# Reading a nanobody interface, one candidate at a time

A leucine on one of the target's helices sits among the side chains of a nanobody's framework, CDR1 and CDR3. The target is a putative conjugal transfer protein from an unclassified Marinobacter. All structures and binding effects here are computed, not measured.

Target sequence: MLKTVTTALLMFTSMHVSADYPDCASEAAAEYSVPDKVFHALVLEAQANWEGKRNHHGPMGLYDLIIPIAADGVDAPESAVRSDPCVNYQAAAWWLMNQAGGNERDIWDAVATYYHGHKERDSYPMRDRVRAIYEQL

Starting nanobody: QVQLQESGGGLVQAGGSLRLSCAASGTSDEFYFTGWYRQAPGKERELVAGIFSNDWTYYADSVKSRFTISRDNAKNTVYLQMNSLKPEDTAVYYCAAYRDPDGEDIYWGQGTQVTVSS

Co-folded model of the target and the binder:
Amino acid sequence: MLKTVTTALLMFTSMHVSADYPDCASEAAAEYSVPDKVFHALVLEAQANWEGKRNHHGPMGLYDLIIPIAADGVDAPESAVRSDPCVNYQAAAWWLMNQAGGNERDIWDAVATYYHGHKERDSYPMRDRVRAIYEQL
Amino acid sequence: QVQLQESGGGLVQAGGSLRLSCAASGTSDEFYFTGWYRQAPGKERELVAGIFSNDWTYYADSVKSRFTISRDNAKNTVYLQMNSLKPEDTAVYYCAAYRDPDGEDIYWGQGTQVTVSS
């Protein structure tokens, strides 16, 4: 029992030292008024499921076809949205708040739109997964 | 098998108009996003207009007020109305689309040539 508690504490310490939520991701959240804990959950979801996926770019896994729109939104070159991690975080935060409607709506409705589009659906598994991550932070 | 087919390109004098069509086949599902892209010789491909499943639209600054994107869901077709055409609009125009933000597939048309003579 003591060894198990000690191991869990060390694992928590290791997770806190992780670069899984870099400073420029938190700065992007602040710039676009994303609640920081929500954006942290979004970053972790992207790291687990979207980063490196075909036709997705950067740590947030932004979809290739909409990168010109996001680049215009953050006033940056498309190449920077694709290849600069900090600009990629800015583009994702902008998309959530402006294109997915986070500035106008409940943030969880915006997270649903961010992943699932605007069409009404029977379920929102990606929104639910991000919310579950959020609740564990 | 999803396919996109462009039509409506051609030669037109400056100040003229053309309407491009992007007809989708092989699916009954709506696309989350459909965009019109163009590529002129020696230039990178650029997004000129896009339409989302909620009918939100995007236009590049170079085509605002001259180009209009629209959708006819009954025909599974997206249109680009191009008015007040300039020689600078000369390019191959492509439509491209995807169905799901979480999907890996992008569907591209073959392209249609638009040539604007002075």

Numbering is sequential along each chain, rather than following an antibody scheme. That leucine is target L65, on a helical face with I66, P68 and I69. Binder CDR2 reaches target W95, Q99 and H118, while CDR3 meets a loop containing target K53, R54 and N55. Every mutation is in the binder and is made on the running best, initially the starting design.

## Candidate 1

If the binder carries N54G, Y58S and Y98R, does binding get stronger?

Prediction: No, it weakens greatly. In CDR2, G54 loses the hydrogen bond to target H118 and S58 no longer reaches target D72. In CDR3, R98 keeps target Y63 but leaves L65 and I66. Any of these losses could contribute.

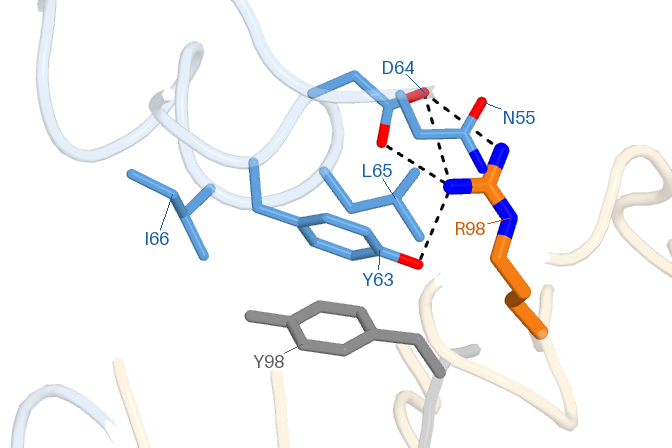
Y98R, with the old side chain gray, the new one orange, and target residues including Y63, L65 and I66 blue. These views use one predicted model apiece and draw its polar contacts as dashes; the discussion ignores those that don't recur across predictions.

## Candidate 2

Will F52D, N54Y and D102G let the binder engage more strongly?

Prediction: No, far less strongly, and the binder cannot be placed reliably. In CDR2, aspartate replaces a ring lying against target I66, I69 and W95. Charge probably suits that greasy surface poorly, though the other mutations may share the blame.

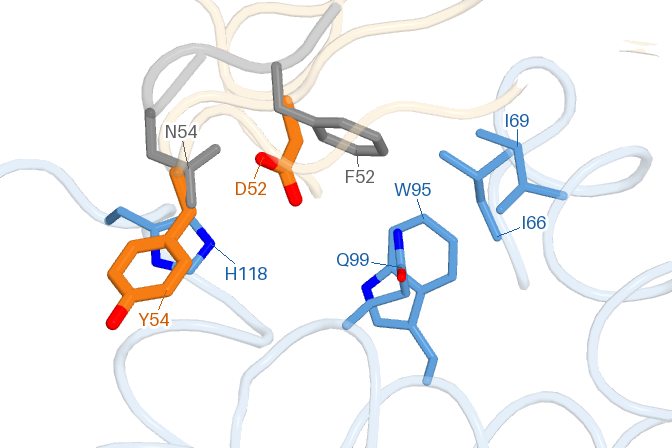
F52D and N54Y beside target I66, I69, W95 and H118.

## Candidate 3

Is D29E a favourable change?

Prediction: It is about neutral, and is not kept. Neither acid at this CDR1 position touches the target consistently, so the extra length probably matters little.

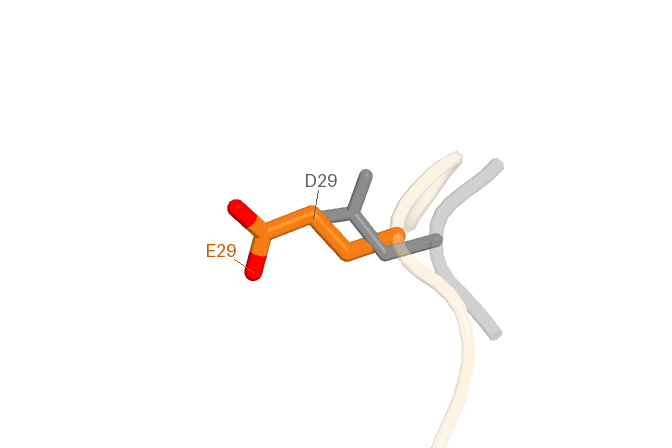
D29E, with no target residue near enough to draw.

## Candidate 4

Do F52N, S53R and I106D leave binding intact?

Prediction: No, they impair it severely, leaving no trustworthy arrangement. Polar groups replace binder F52 and I106, which covers target N55, Y63 and L65, and arginine arrives near target K119. Lost hydrophobic contact and charge repulsion are both plausible causes.

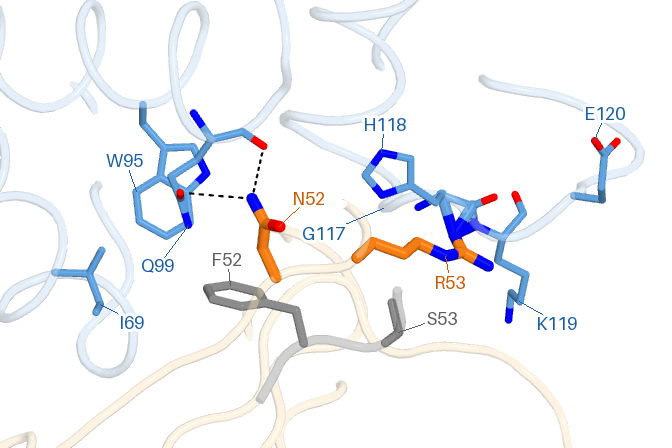
F52N and S53R near target I69, W95, H118 and K119.

## Candidate 5

How does S53Y compare with the running best?

Prediction: It probably does far worse, and its placement is uncertain. The CDR2 serine only grazes target H118 and K119, but light contact need not mean room for a large ring.

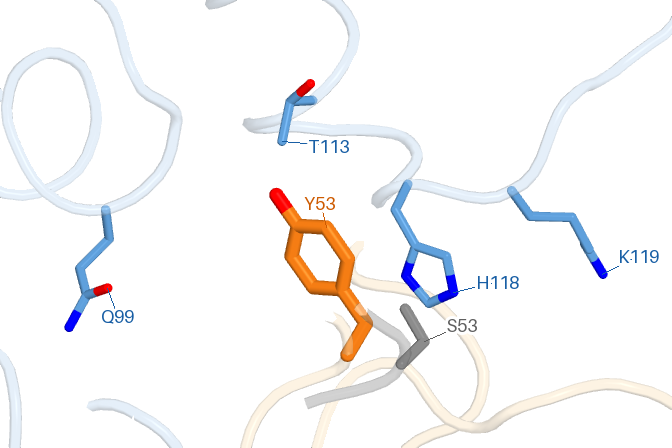
S53Y near target T113, H118 and K119.

## Candidate 6

With Y32Q, Y98S and I106L, does binding get stronger?

Prediction: No, it gets much weaker. CDR1's Q32 loses close contact with target G117, S98 merely brushes target Y63 and L65, and L106 gives up Y63. Binder D105 also loses its salt bridge to target R54. The damage cannot be assigned to one mutation.

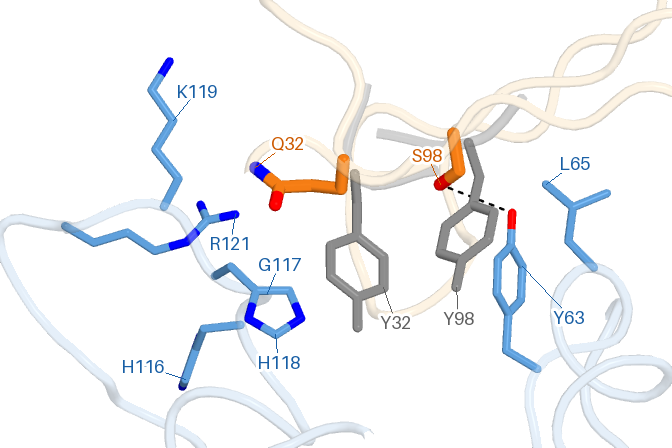
Y32Q and Y98S with target Y63, L65 and G117.

## Candidate 7

Will F33H let the binder grip more strongly?

Prediction: No, far less strongly, with no dependable binding position. This CDR1 phenylalanine rests against target L65, I66 and I69. Histidine keeps a ring, but its polar nitrogens probably suit these hydrocarbon side chains badly.

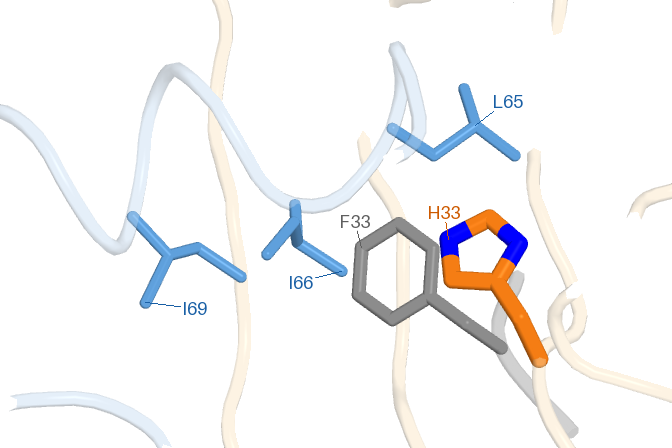
F33H against target L65, I66 and I69.

## Candidate 8

Is N54F favourable for binding?

Prediction: No, it is highly unfavourable, and the complex becomes uncertain. Binder N54 both touches and hydrogen-bonds to target H118. Phenylalanine is bulkier and cannot make that bond, suggesting that this spot needs a compact polar group.

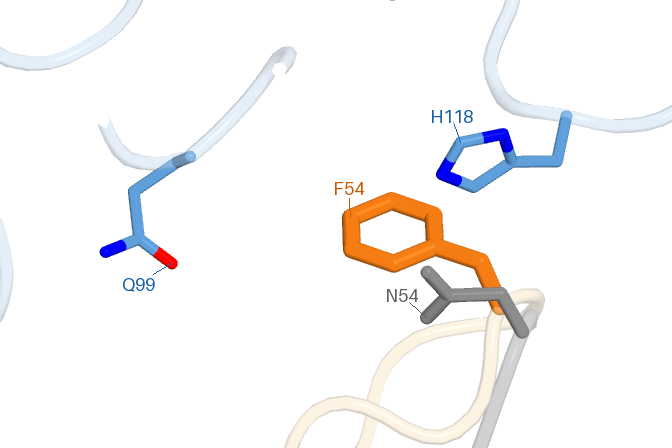
N54F near target Q99 and H118.

## Candidate 9

Does R99F leave binding intact?

Prediction: Yes, and it improves it. Neither residue at this CDR3 position makes lasting contact with the target, so contacts do not explain the gain. An effect on loop shape is possible. R99F enters the running best.

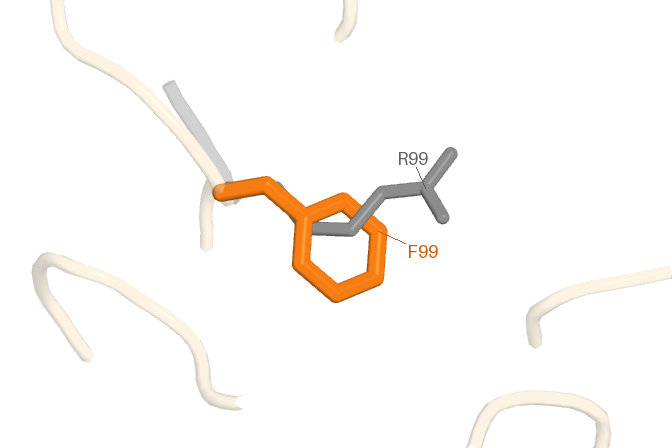
R99F, with no target residue close enough to show.

## Candidate 10

How do E30M, Y98R and E104D compare with the running best?

Prediction: They probably underperform it. CDR1's M30 loses a faint contact with target K119, while D104 retains the salt bridge to target R54. R98 gains a hydrogen bond to target H56 but again abandons L65 and I66, making it a plausible, unproven culprit.

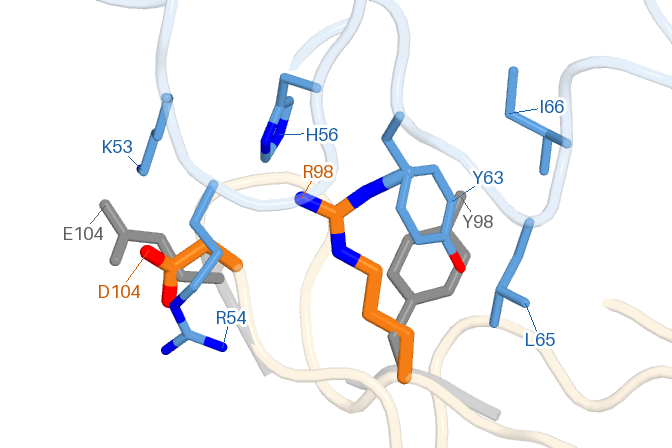
E104D and Y98R with target R54, H56, Y63 and L65.

## Candidate 11

If the binder carries S53Y alongside F99, does binding get stronger?

Prediction: No, it again weakens greatly. Tyrosine now lies against target H118, but binder N54 stops doing so. The ring seems to gain its contact at its neighbour's expense.

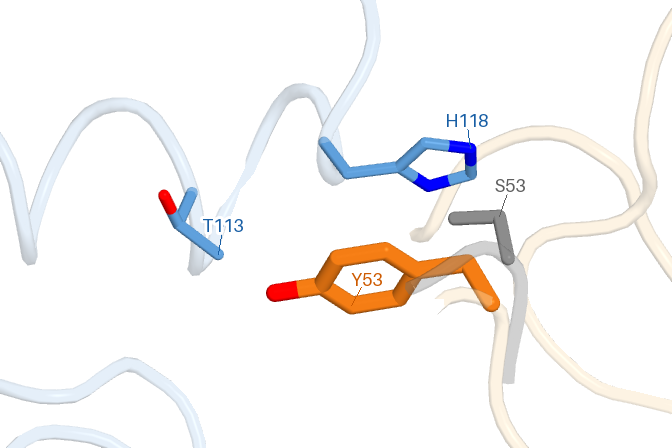
S53Y beside target T113 and H118.

## Candidate 12

Will Y98M let the binder engage more strongly?

Prediction: Yes, more strongly. Methionine keeps target Y63 and L65, although it loses I66 and binder G103 loses a backbone hydrogen bond to Y63. Binder D61 also no longer sits near the like-charged target D72. A flexible, nonpolar chain may fit here better than tyrosine while covering L65, as arginine and serine do not. Y98M joins the running best.

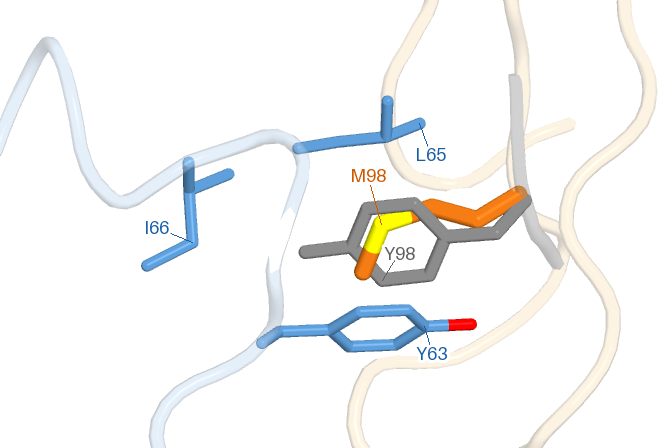
Y98M against target Y63, L65 and I66.

## Candidate 13

Is G103Y a favourable change?

Prediction: No, it is unfavourable. Like glycine, tyrosine only skims target H56 and Y63, and binder P101 loses contact with target G117. The ring may disturb CDR3 while offering nothing in return.

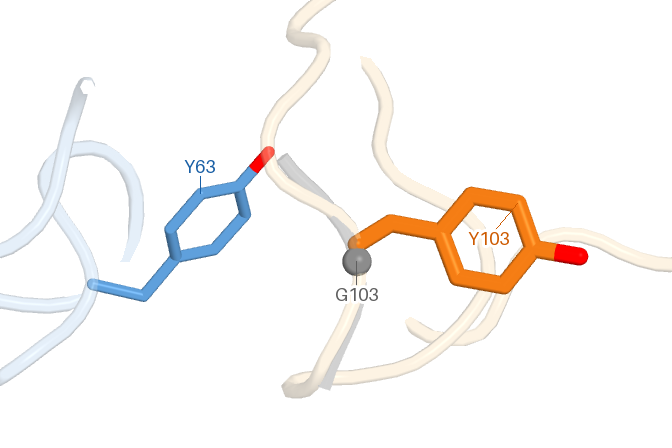
G103Y near target Y63.

## Candidate 14

Do D102Y, E104D and I106Q leave binding intact?

Prediction: Yes, and they improve it. Y102 preserves backbone hydrogen bonds to target K53 and Y115, stays against M126, and trades contact with W50 for the side of Y115. The shorter D104 keeps its salt bridge to target R54 and adds side-chain hydrogen bonds to N55 and the loop's backbone.

Q106 retains isoleucine's contacts and adds hydrogen bonds to target Y63 and D64. Elsewhere, binder D29 gains a salt bridge to target K119. A better polar fit may explain the gain, but no mutation earns individual credit. All three enter the running best.

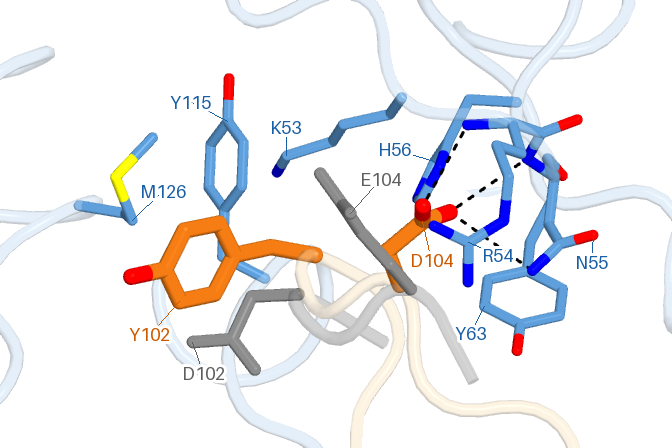
E104D and D102Y with target K53, R54, N55, Y115 and M126.

## Candidate 15

How do S53Y, P101I and D104S compare with the running best?

Prediction: They probably fall far short. Y53 loses the hydrogen bond serine now makes to target H118. I101 leaves target Y115, H116 and G117 while gaining W95, and S104 forfeits the bonds to target R54 and N55. Binder F33 also slips off target L65 and I66. S53Y is harmful alone in earlier predictions, so the others' share is unclear.

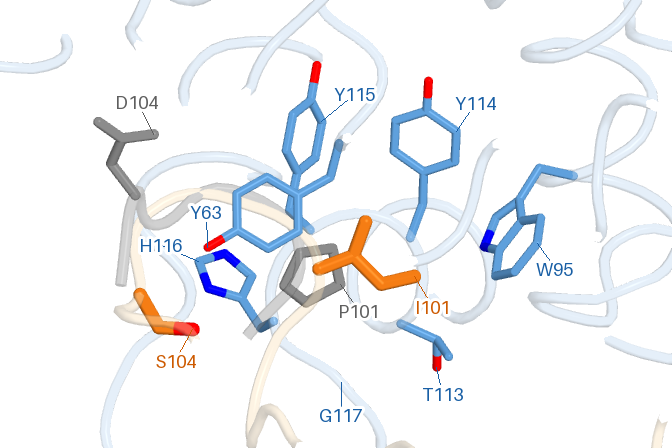
P101I and D104S near target Y63, W95, Y114 and Y115.

## Candidate 16

If the binder carries F99Y, does binding get stronger?

Prediction: No, it stays about the same, so F99 remains. Phenylalanine now just brushes target R121, and tyrosine's added hydroxyl finds no steady target partner.

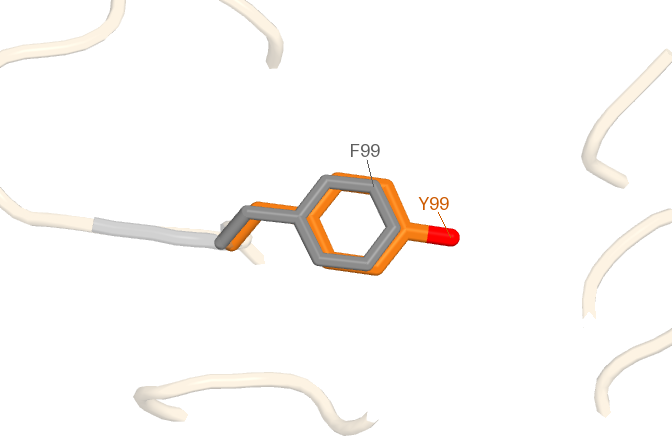
F99Y, with no target residue within drawing range.

## Candidate 17

Will F52Y let the binder hold more strongly?

Prediction: No, less strongly. Tyrosine keeps target W95 and hydrogen-bonds to Q99, but leaves I66 and I69, while binder F33 loses target L65. Despite new hydrogen bonds elsewhere too, the hydroxyl seems to cost more in hydrophobic fit than it returns. F52 stays.

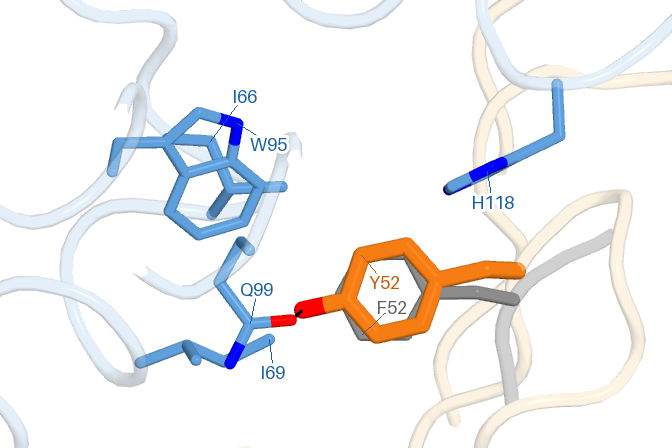
F52Y among target I66, I69, W95 and Q99.

## Candidate 18

Is G103N favourable for binding?

Prediction: It is roughly neutral, and is not kept. Asparagine loses glycine's backbone hydrogen bond to target H56, and binder P101 loses target G117, as it does with tyrosine here. Contacts do not explain why asparagine is tolerated, though its smaller size may help.

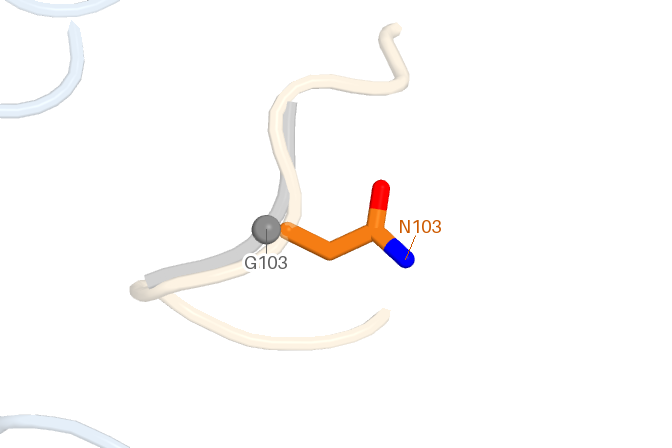
G103N, with no target residue near enough to appear.

## What this target wants

The overall best is candidate 14, carrying Y98M, R99F, D102Y, E104D and I106Q. It is predicted to bind far better than the start, with a confidently modelled interface.

Final sequence: QVQLQESGGGLVQAGGSLRLSCAASGTSDEFYFTGWYRQAPGKERELVAGIFSNDWTYYADSVKSRFTISRDNAKNTVYLQMNSLKPEDTAVYYCAAMFDPYGDDQYWGQGTQVTVSS

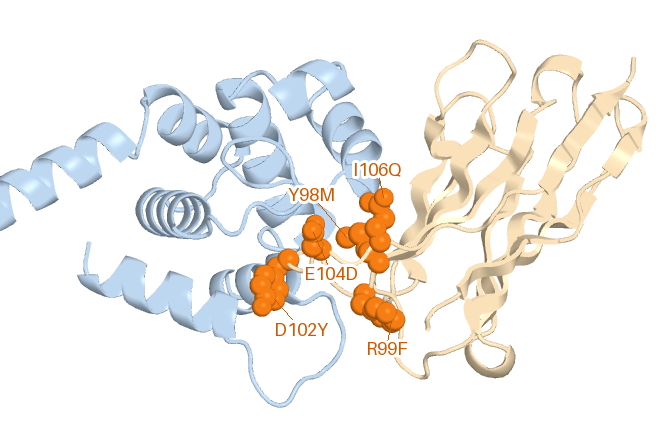
The final complex, with the target pale blue, the binder pale orange and the mutated side chains as orange spheres.

The predictions favor nonpolar cover for target L65, I66, I69 and W95, supplied by phenylalanines at binder positions 33 and 52 and methionine at 98. Framework Y37, L47 and W108 also meet this helix, though they are never varied. Near target H118, compact hydrogen-bonding residues are preferred: binder S53 and N54.

In CDR3, the favored combination has P101 and Y102 against target Y115, a short acid at 104 facing target R54 and N55, and glutamine at 106 reaching target D64. Support for these is collective. Position 99 accepts phenylalanine or tyrosine, and 103 accepts glycine or asparagine.

The predictions argue against polar substitutions at binder 33 and 52, large rings at 53, 54 and 103, and, less certainly, arginine or serine at 98. A new hydrogen bond is not expected to pay for uncovering the target's hydrophobic helix.